# Reading a Nanobody's Grip on a Carrier Domain

## The surface to be covered

The target is a carrier domain-containing protein from Actinomycetes, and the binder is a nanobody. The surface it covers has two characters: helices that set greasy side chains beside a run of acidic ones, and a neighbouring loop that offers polar groups and exposed backbone. A binder here has to satisfy both.

Target sequence: MTTKHLTQRQVRTWMVRRVAELLKVAPEAVSPQAVFGELGLSSLQAVQLAAELEEFTGRQISATVVYEYPTIEEAAAYAAGA

Starting nanobody: QVQLQESGGGLVQAGGSLRLSCATSTHLSSIYFLAWFRQAPGKEREFVAVLKIRRDRTDYANSVKNRFTISRDNAKNTVYLQMNSLKPEDTAVYYCAARWSRPGGSPSPNGFNWGQGTQVTVSS

Co-folded model of the target and the binder:
Amino acid sequence: MTTKHLTQRQVRTWMVRRVAELLKVAPEAVSPQAVFGELGLSSLQAVQLAAELEEFTGRQISATVVYEYPTIEEAAAYAAGA
Amino acid sequence: QVQLQESGGGLVQAGGSLRLSCATSTHLSSIYFLAWFRQAPGKEREFVAVLKIRRDRTDYANSVKNRFTISRDNAKNTVYLQMNSLKPEDTAVYYCAARWSRPGGSPSPNGFNWGQGTQVTVSS
């Protein structure tokens, strides 16, 4: 797997869209600063998001990333290598 | 639609081992990820382990790290969960779940299924 050179902003934008799709809400309803638990992701959705984030960024991403980095902003910073 | 069938559950004494199998109805190369979850009575299903097929990478819940190992046999279209050093708190119904890939390797938006579950009971 090849690590991509993505910015935190690019990863954040991708994550907002993907979380909105998983929760079946408009992207405007997904704040990058809200805690993932407040957004309502199930544990299965968290595993799915982590696997897709790994594919998108090319970085190794733990299946528990949403608990380690509890907002989209924090997870995106981590995934982008900040 | 990919079918999943778990097997290998049973009753075992604490400290013992079991190997669970998840047989799939398709070649493993068409699967994006295969994960194990478990559900104890009165609790929500919780993540146990995942095999990310294209990356050939695994990850585990902290509670099972270094005791459980996920592996596969491509010829048999089967993913395994080897469970060592079992504890009574590992008692649960174990489910495999898989999301399959589109031909280009990206995850299918509609391609997901659960197995029916297999009971693991660890006596003290």

Residues are numbered sequentially along each chain. Every structure and every verdict on binding below is computed by a structure prediction model, not measured.

In the starting model, the binder's F33, F37, V50, F112 and W114 lie along the target's helix residues S43, L44, V47 and Q48, while F47 reaches V47 and the loop residue A63. The binder's K52, R55 and R57 form salt bridges with the target's E54 and E55. The binder's D59 hydrogen-bonds to S62 and to the backbone of A63. Each candidate below changes the incumbent, meaning the best design so far.

## Q48, the A63 loop and L44

Kindly let me know what you would expect R99I to do to the strength of binding, if anything. In CDR3, the binder's R99 hydrogen-bonds to the target's Q48 and lies against it.

Probably strengthen it: the candidate is predicted to be better and becomes the incumbent. I99 keeps the contact with Q48 but loses the hydrogen bond. R99 has no acidic partner in the model, so giving up its charge may cost little.

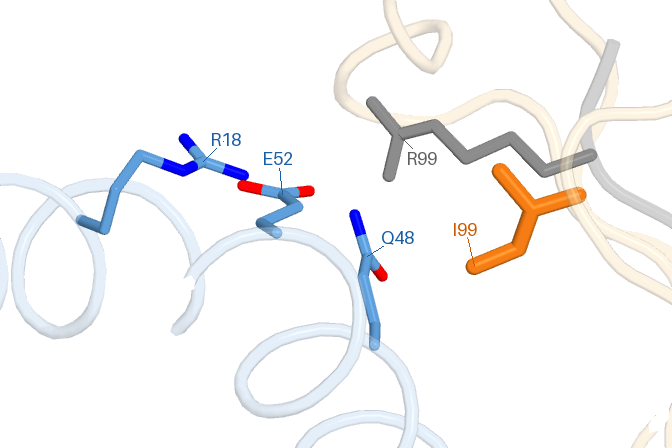
Close-up of R99I, with the old side chain gray, the new one orange and the target's R18, Q48 and E52 blue. Here and below, any dashes link polar atoms that lie close in one sampled model; some don't hold up in repeat predictions, and the text doesn't count them.

Tell me whether D59V leaves the binder binding the target better or worse than the incumbent. The binder's D59, in CDR2, hydrogen-bonds to the target's S62 and to the backbone of A63, and also touches A63.

Worse, and by a wide margin in the prediction, so the incumbent stays. The model no longer settles on a reliable way to dock. Valine cannot hydrogen-bond through its side chain, which probably leaves the polar loop unanswered.

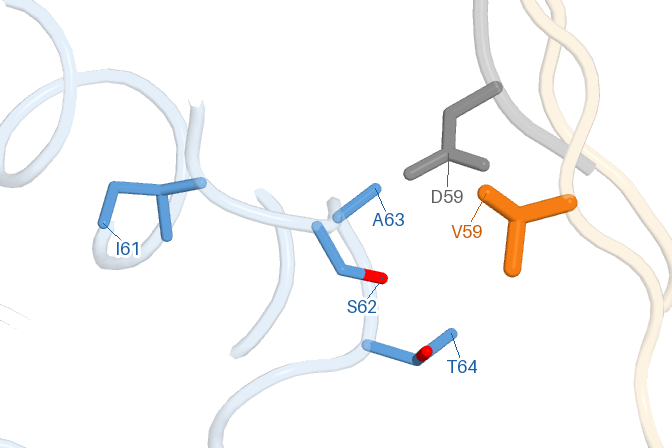
Close-up of D59V beside the target's I61, S62, A63 and T64.

Does F112A render the binder less effective at binding the target? The binder's F112, in CDR3, rests on the target's L44.

No, more effective, by prediction, and the swap is carried forward. A112 still touches L44. The contacts alone do not explain the gain, though they suggest that a large aromatic ring is not needed here.

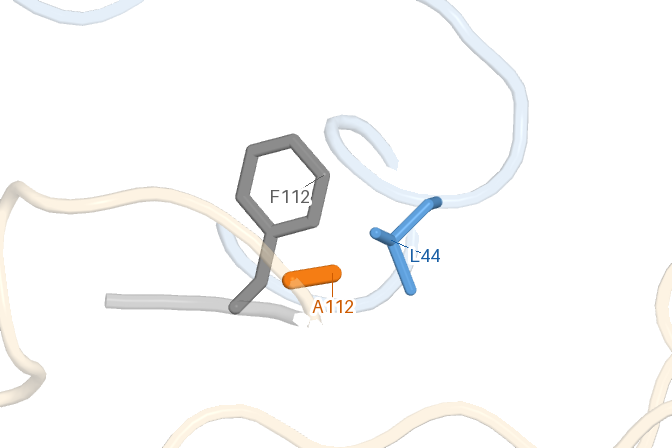
Close-up of F112A beside the target's L44.

## CDR1 on the helix, with its neighbours

Indicate whether F33H, R54Y, D59E and I99V together raise, lower or preserve binding to the target. In the incumbent, the binder's F33 covers the target's L44, V47 and Q48, R54 forms a salt bridge with E55, D59 holds S62 and the backbone of A63, and I99 lies on Q48.

The four swaps are predicted to lower it, and the incumbent stands. The binder shifts on the target. H33 now meets only A51, and Y54 finds no lasting partner. E59 keeps both hydrogen bonds, and V99 touches V47 as well as Q48. Losing greasy cover and a salt bridge may both contribute, but the swaps arrive together and cannot be ranked.

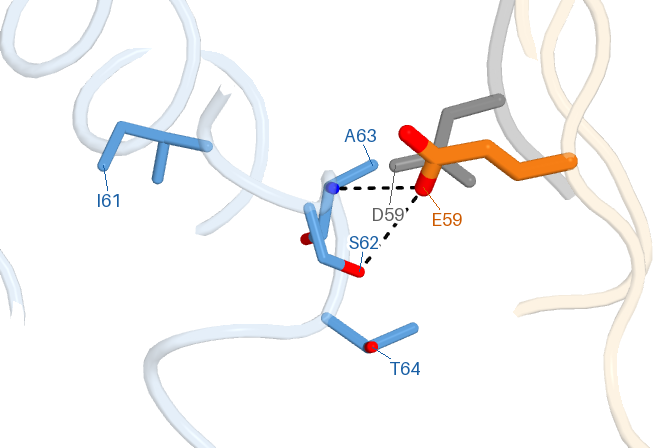
Close-up of D59E beside the target's I61, S62, A63 and T64.

Is A112E expected to be affinity-enhancing or affinity-reducing? The binder's A112 makes a small contact with the target's L44.

Expected to be neither: the candidate comes out about level, and the incumbent is kept. E112 still rests on L44, and the binder's A97 joins it there, while R57 loses its packing against E54. The position seems tolerant, perhaps because little depends on it.

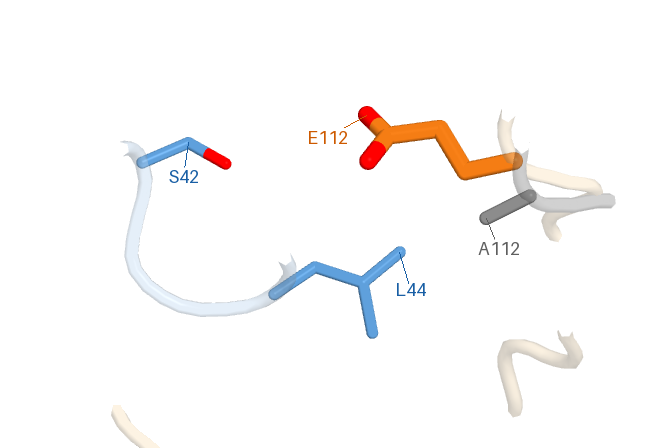
Close-up of A112E beside the target's S42 and L44.

Characterise the effect of F33L on binding to the target. The binder's F33 spans the target's L44, V47 and Q48.

Favourable: binding is predicted to improve, and L33 enters the incumbent. L33 keeps V47 and Q48 but gives up L44, which A97 now touches. Nearby, Y32 gains A51 and a hydrogen bond to E55, while K52 and R57 each lose a hydrogen bond in the loop. Leucine is smaller than phenylalanine but still greasy, which may suit this patch.

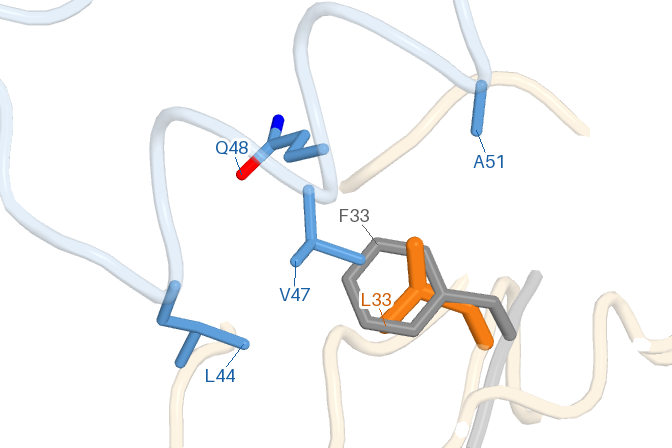
Close-up of F33L beside the target's L44, V47, Q48 and A51.

Kindly let me know what you would expect L33N, R55H, R57Y and D59N, made together, to do to the strength of binding, if anything. In the incumbent, the binder's L33 lies on the target's V47 and Q48. R55 touches M1 and pairs with E55, R57 pairs with E54, and D59 holds S62 and A63.

Probably weaken it, and severely, so the incumbent is unchanged. The modelled pose shifts. N33 only grazes A51, Y57 grazes Q60 and N59 grazes S62, while H55 keeps M1 but not E55. Both salt bridges and the hydrogen bonds of D59 are gone. That is a plausible reason for the drop, though no single swap can be blamed.

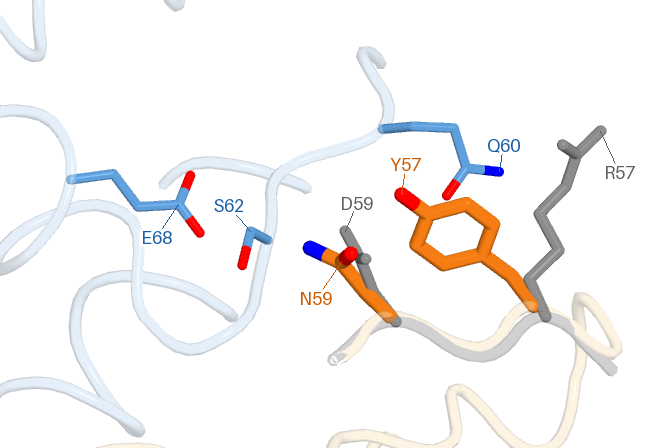
Close-up of D59N and R57Y, with the old binder laid onto the new pose, beside the target's Q60, S62 and E68.

## CDR2 between the acids and the loop

Tell me whether K52L, G105D, S108D and P109K together leave the binder binding the target better or worse than the incumbent. The binder's K52 lies on the target's A51 and forms a salt bridge with E54. The three CDR3 residues have no lasting contact with the target.

Better, by prediction, and all four swaps are carried forward. L52 stays on A51 but cannot pair with E54. The binder's R55 now forms a salt bridge there, and R57 gains a hydrogen bond to the backbone of I61. D105, D108 and K109 still touch nothing steadily. The remaining arginines may make up for the lost lysine, but the gain belongs to the set, not to any one swap.

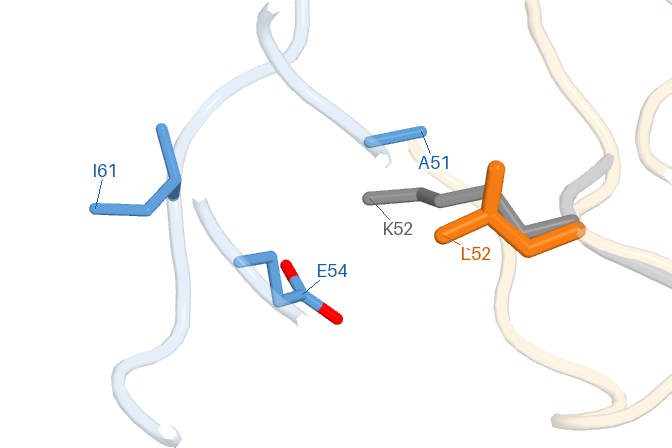
Close-up of K52L beside the target's A51, E54 and I61.

Does the combination R55D, I99R, P103G and A112L render the binder less effective at binding the target? The binder's R55 touches the target's M1, hydrogen-bonds to the backbone of A51 and pairs with E54 and E55. I99 covers L44 and Q48, P103 brushes E52 and E55, and A112 brushes L44.

Yes, far less effective, according to the prediction, and the incumbent holds. No dependable docking emerges. R55D places a negative charge where the target is already acidic, so repulsion is a likely contributor, but three other swaps come with it.

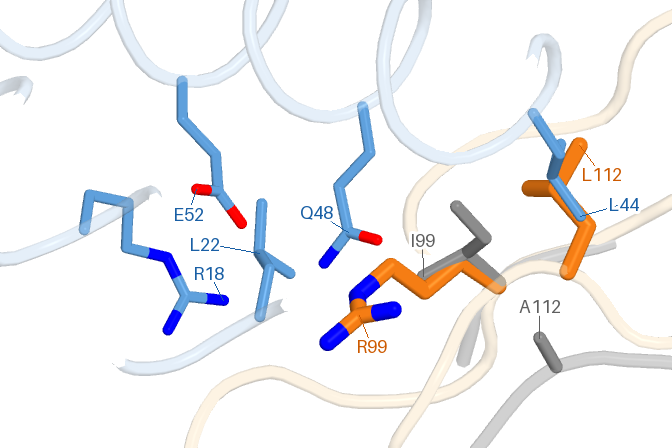
Close-up of I99R and A112L, with the variant laid onto the earlier design's pose, beside the target's R18, L22, L44, Q48 and E52.

Indicate whether D59T raises, lowers or preserves binding to the target. In the incumbent, the binder's D59 hydrogen-bonds to the backbone of the target's A63 and lies against that residue.

It is predicted to lower it, so D59 stays. T59 touches S62 instead, and the hydrogen bond is gone. The binder's F47 picks up Y67, evidently without making up the difference. Threonine is polar but carries no charge and is shorter than aspartate, which may be why it does not replace it.

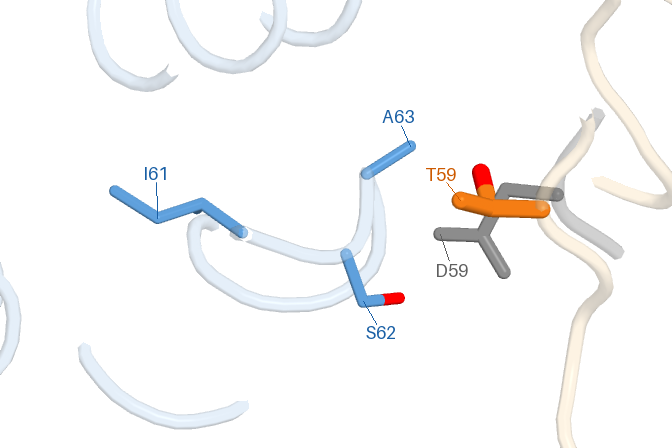
Close-up of D59T beside the target's I61, S62 and A63.

Is the set R55W, D59N, I99S and A112D expected to be affinity-enhancing or affinity-reducing? The binder's R55 pairs with the target's E54 and E55, D59 holds A63, I99 covers L44 and Q48, and A112 grazes L44.

Expected to be strongly reducing, and the incumbent remains. W55 keeps a hydrogen bond to E55 but neither salt bridge. N59 touches S62 and A63 without a hydrogen bond, S99 hydrogen-bonds to Q48 but leaves L44, and D112 has no steady partner. Loss of the arginine's charge beside two acids is a reasonable suspect, not an isolated cause.

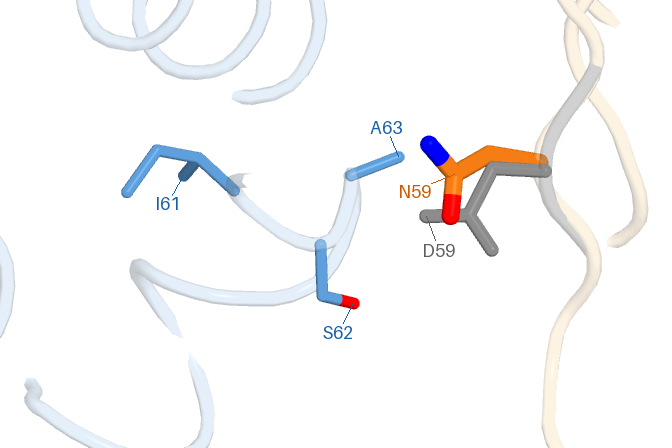
Close-up of D59N beside the target's I61, S62 and A63.

## The helix face under CDR1 and CDR3

Characterise the effect of L33E on binding to the target. The binder's L33 lies on the target's V47.

Unfavourable: binding is predicted to suffer badly, and L33 is retained. The model finds no docking it can trust. Glutamate brings a negative charge to a greasy spot near the target's acids, which probably explains the loss.

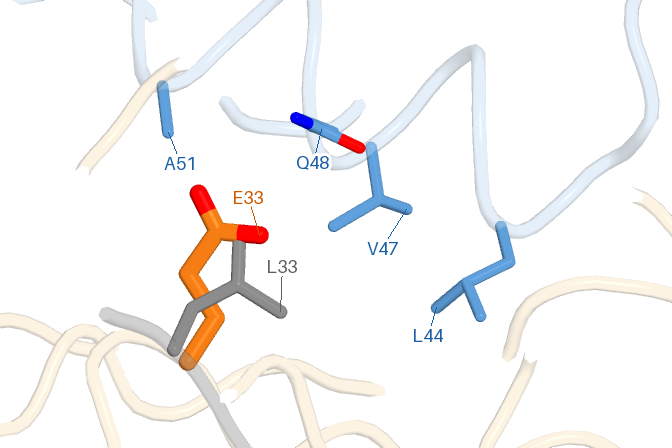
Close-up of L33E beside the target's L44, V47, Q48 and A51.

Kindly let me know what you would expect I99T to do to the strength of binding, if anything. The binder's I99 lies against the target's L44 and Q48.

Probably nothing: the prediction is about even, and I99 stays. T99 touches the same two residues. Threonine is similar in size to isoleucine, and uncharged, which may be enough here.

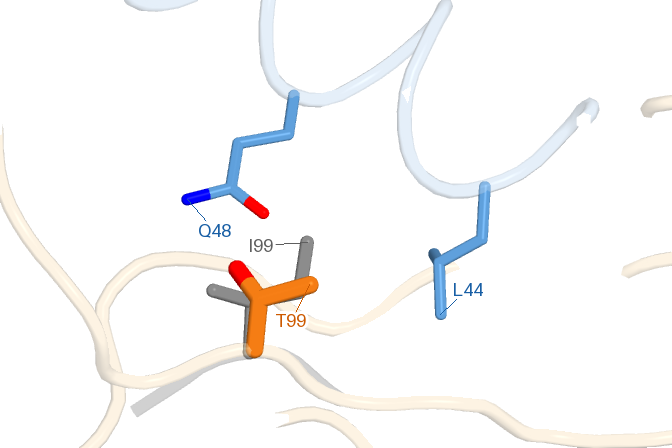
Close-up of I99T beside the target's L44 and Q48.

Tell me whether P103S leaves the binder binding the target better or worse than the incumbent. The binder's P103, in CDR3, only skims the target's E52 and E55.

Neither; predicted binding looks about equal, and the incumbent is kept. S103 has no lasting contact. So little rests on P103 that its loss plausibly goes unnoticed.

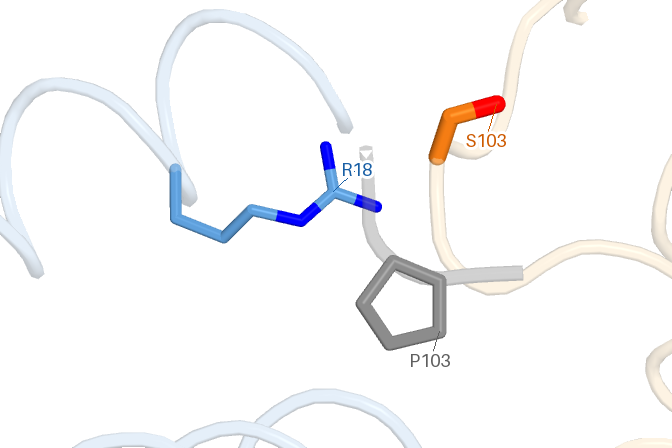
Close-up of P103S, with the old binder laid onto the new pose, beside the target's R18.

## CDR2 from A51 to Q60

Does L52I render the binder less effective at binding the target? The binder's L52 rests on the target's A51.

No; it is predicted to be equally effective, and L52 stays. I52 keeps the contact with A51. The two side chains are alike in size and greasiness, so a tie is unsurprising.

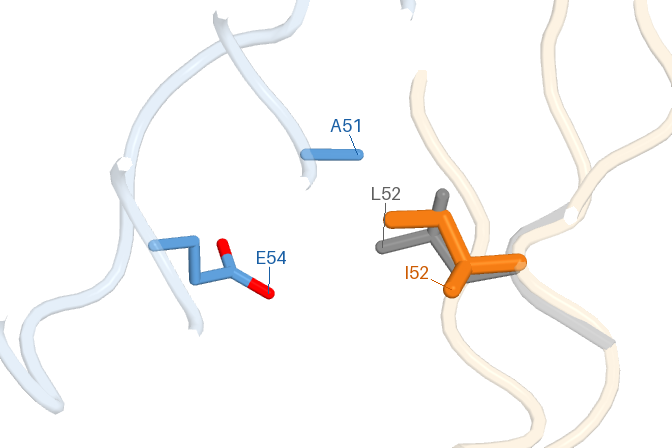
Close-up of L52I beside the target's A51 and E54.

Indicate whether Y32T, R55Y, D59N and I99T together raise, lower or preserve binding to the target. The binder's Y32 touches the target's A51 and E52 and hydrogen-bonds to E55. R55 pairs with E54 and E55, D59 holds A63, and I99 covers L44 and Q48.

They are predicted to lower it sharply, and the incumbent stands. No convincing docking remains. I99T alone is about neutral, so suspicion falls on the other three, which remove an aromatic ring, a positive charge and a negative charge. Their shares cannot be separated.

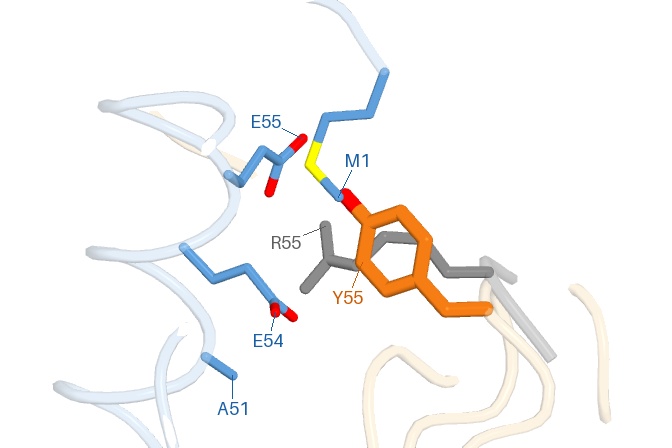
Close-up of R55Y beside the target's M1, A51, E54 and E55.

Is R57N expected to be affinity-enhancing or affinity-reducing? The binder's R57 forms a salt bridge with the target's E54, hydrogen-bonds to the backbone of I61 and lies along Q60.

Expected to be reducing, so R57 stays. N57 merely grazes E54. Asparagine is shorter and uncharged, so it probably cannot replace the salt bridge or the reach.

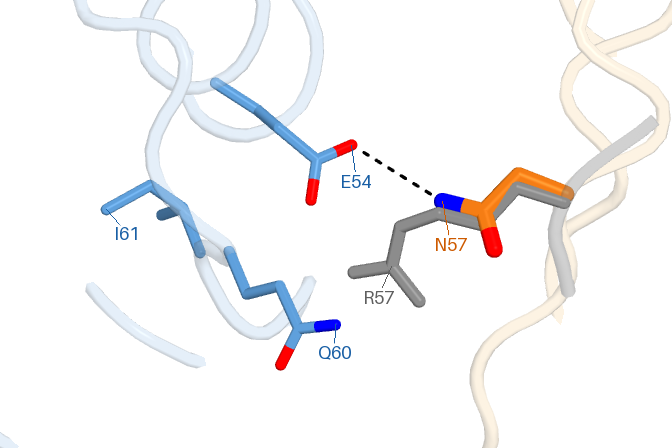
Close-up of R57N beside the target's E54, Q60 and I61.

Characterise the effect of R57H on binding to the target. The same three partners of the binder's R57 are at stake: E54, Q60 and I61.

Unfavourable: binding is predicted to suffer, and the incumbent is unchanged. H57 also no more than grazes E54. Histidine is shorter than arginine and less reliably charged, a likely reason it falls short.

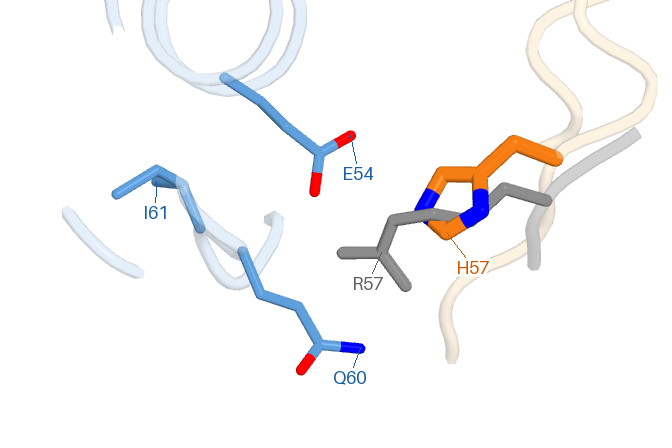
Close-up of R57H beside the target's E54, Q60 and I61.

## The V47 contact and its surroundings

Kindly let me know what you would expect V50L, D59N, A97F and N110Y, made together, to do to the strength of binding, if anything. The binder's V50 lies on the target's V47, D59 holds A63, A97 touches L44 and N110 brushes R18.

Probably weaken it, by a large margin, and the incumbent survives. The model offers no reliable docking. Three of the swaps add bulk and one removes the charge of D59. Either could matter, and the contacts cannot say which does.

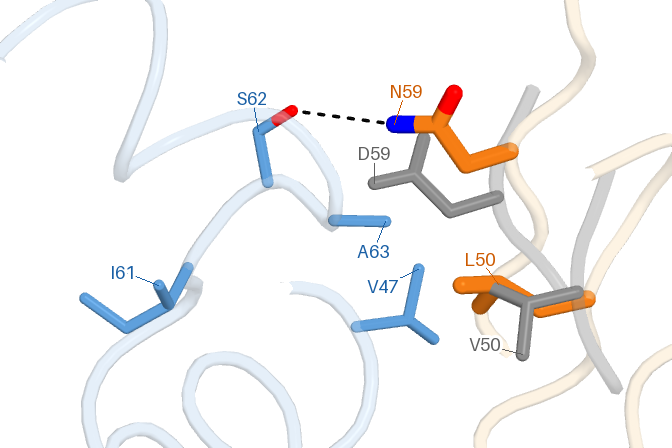
Close-up of D59N and V50L beside the target's V47, I61, S62 and A63.

## What this target wants

The best design is therefore the one that stands after K52L, G105D, S108D and P109K, which also carries R99I, F112A and F33L. It is predicted to bind far better than the start, with a confidently modelled interface.

Final nanobody: QVQLQESGGGLVQAGGSLRLSCATSTHLSSIYLLAWFRQAPGKEREFVAVLLIRRDRTDYANSVKNRFTISRDNAKNTVYLQMNSLKPEDTAVYYCAAIWSRPGDSPDKNGANWGQGTQVTVSS

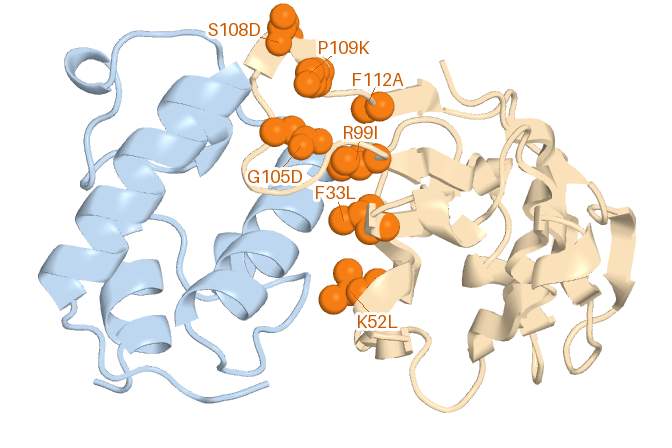
The whole final complex, target pale blue and binder pale orange, with the side chains that differ from the start as orange spheres.

The predictions favor a greasy centre flanked by charge. At binder position 33, facing the target's V47, they favor leucine over phenylalanine and strongly disfavor glutamate. Histidine and asparagine appear only in losing sets. Position 52, over A51, accepts leucine or isoleucine equally.

The target's acids want positive partners. R57 is the clearer case, since asparagine and histidine each lower predicted binding on their own. R55 makes even more contacts, and every set that replaces it does far worse, but it never changes alone, so its importance is likely rather than shown.

The loop at A63 wants D59. Valine is much worse and threonine worse, each tested alone. Asparagine appears only in sets that fail badly, and glutamate, which keeps the hydrogen bonds, only in a set that does worse.

In CDR3, position 99 favors isoleucine over arginine and takes threonine equally well. Position 112 does better with alanine than phenylalanine and tolerates glutamate, while position 103 accepts serine. These are the freer places to vary. What the predictions advise against is a negative charge at position 33, the loss of D59 or R57, and, with less certainty, any replacement of R55.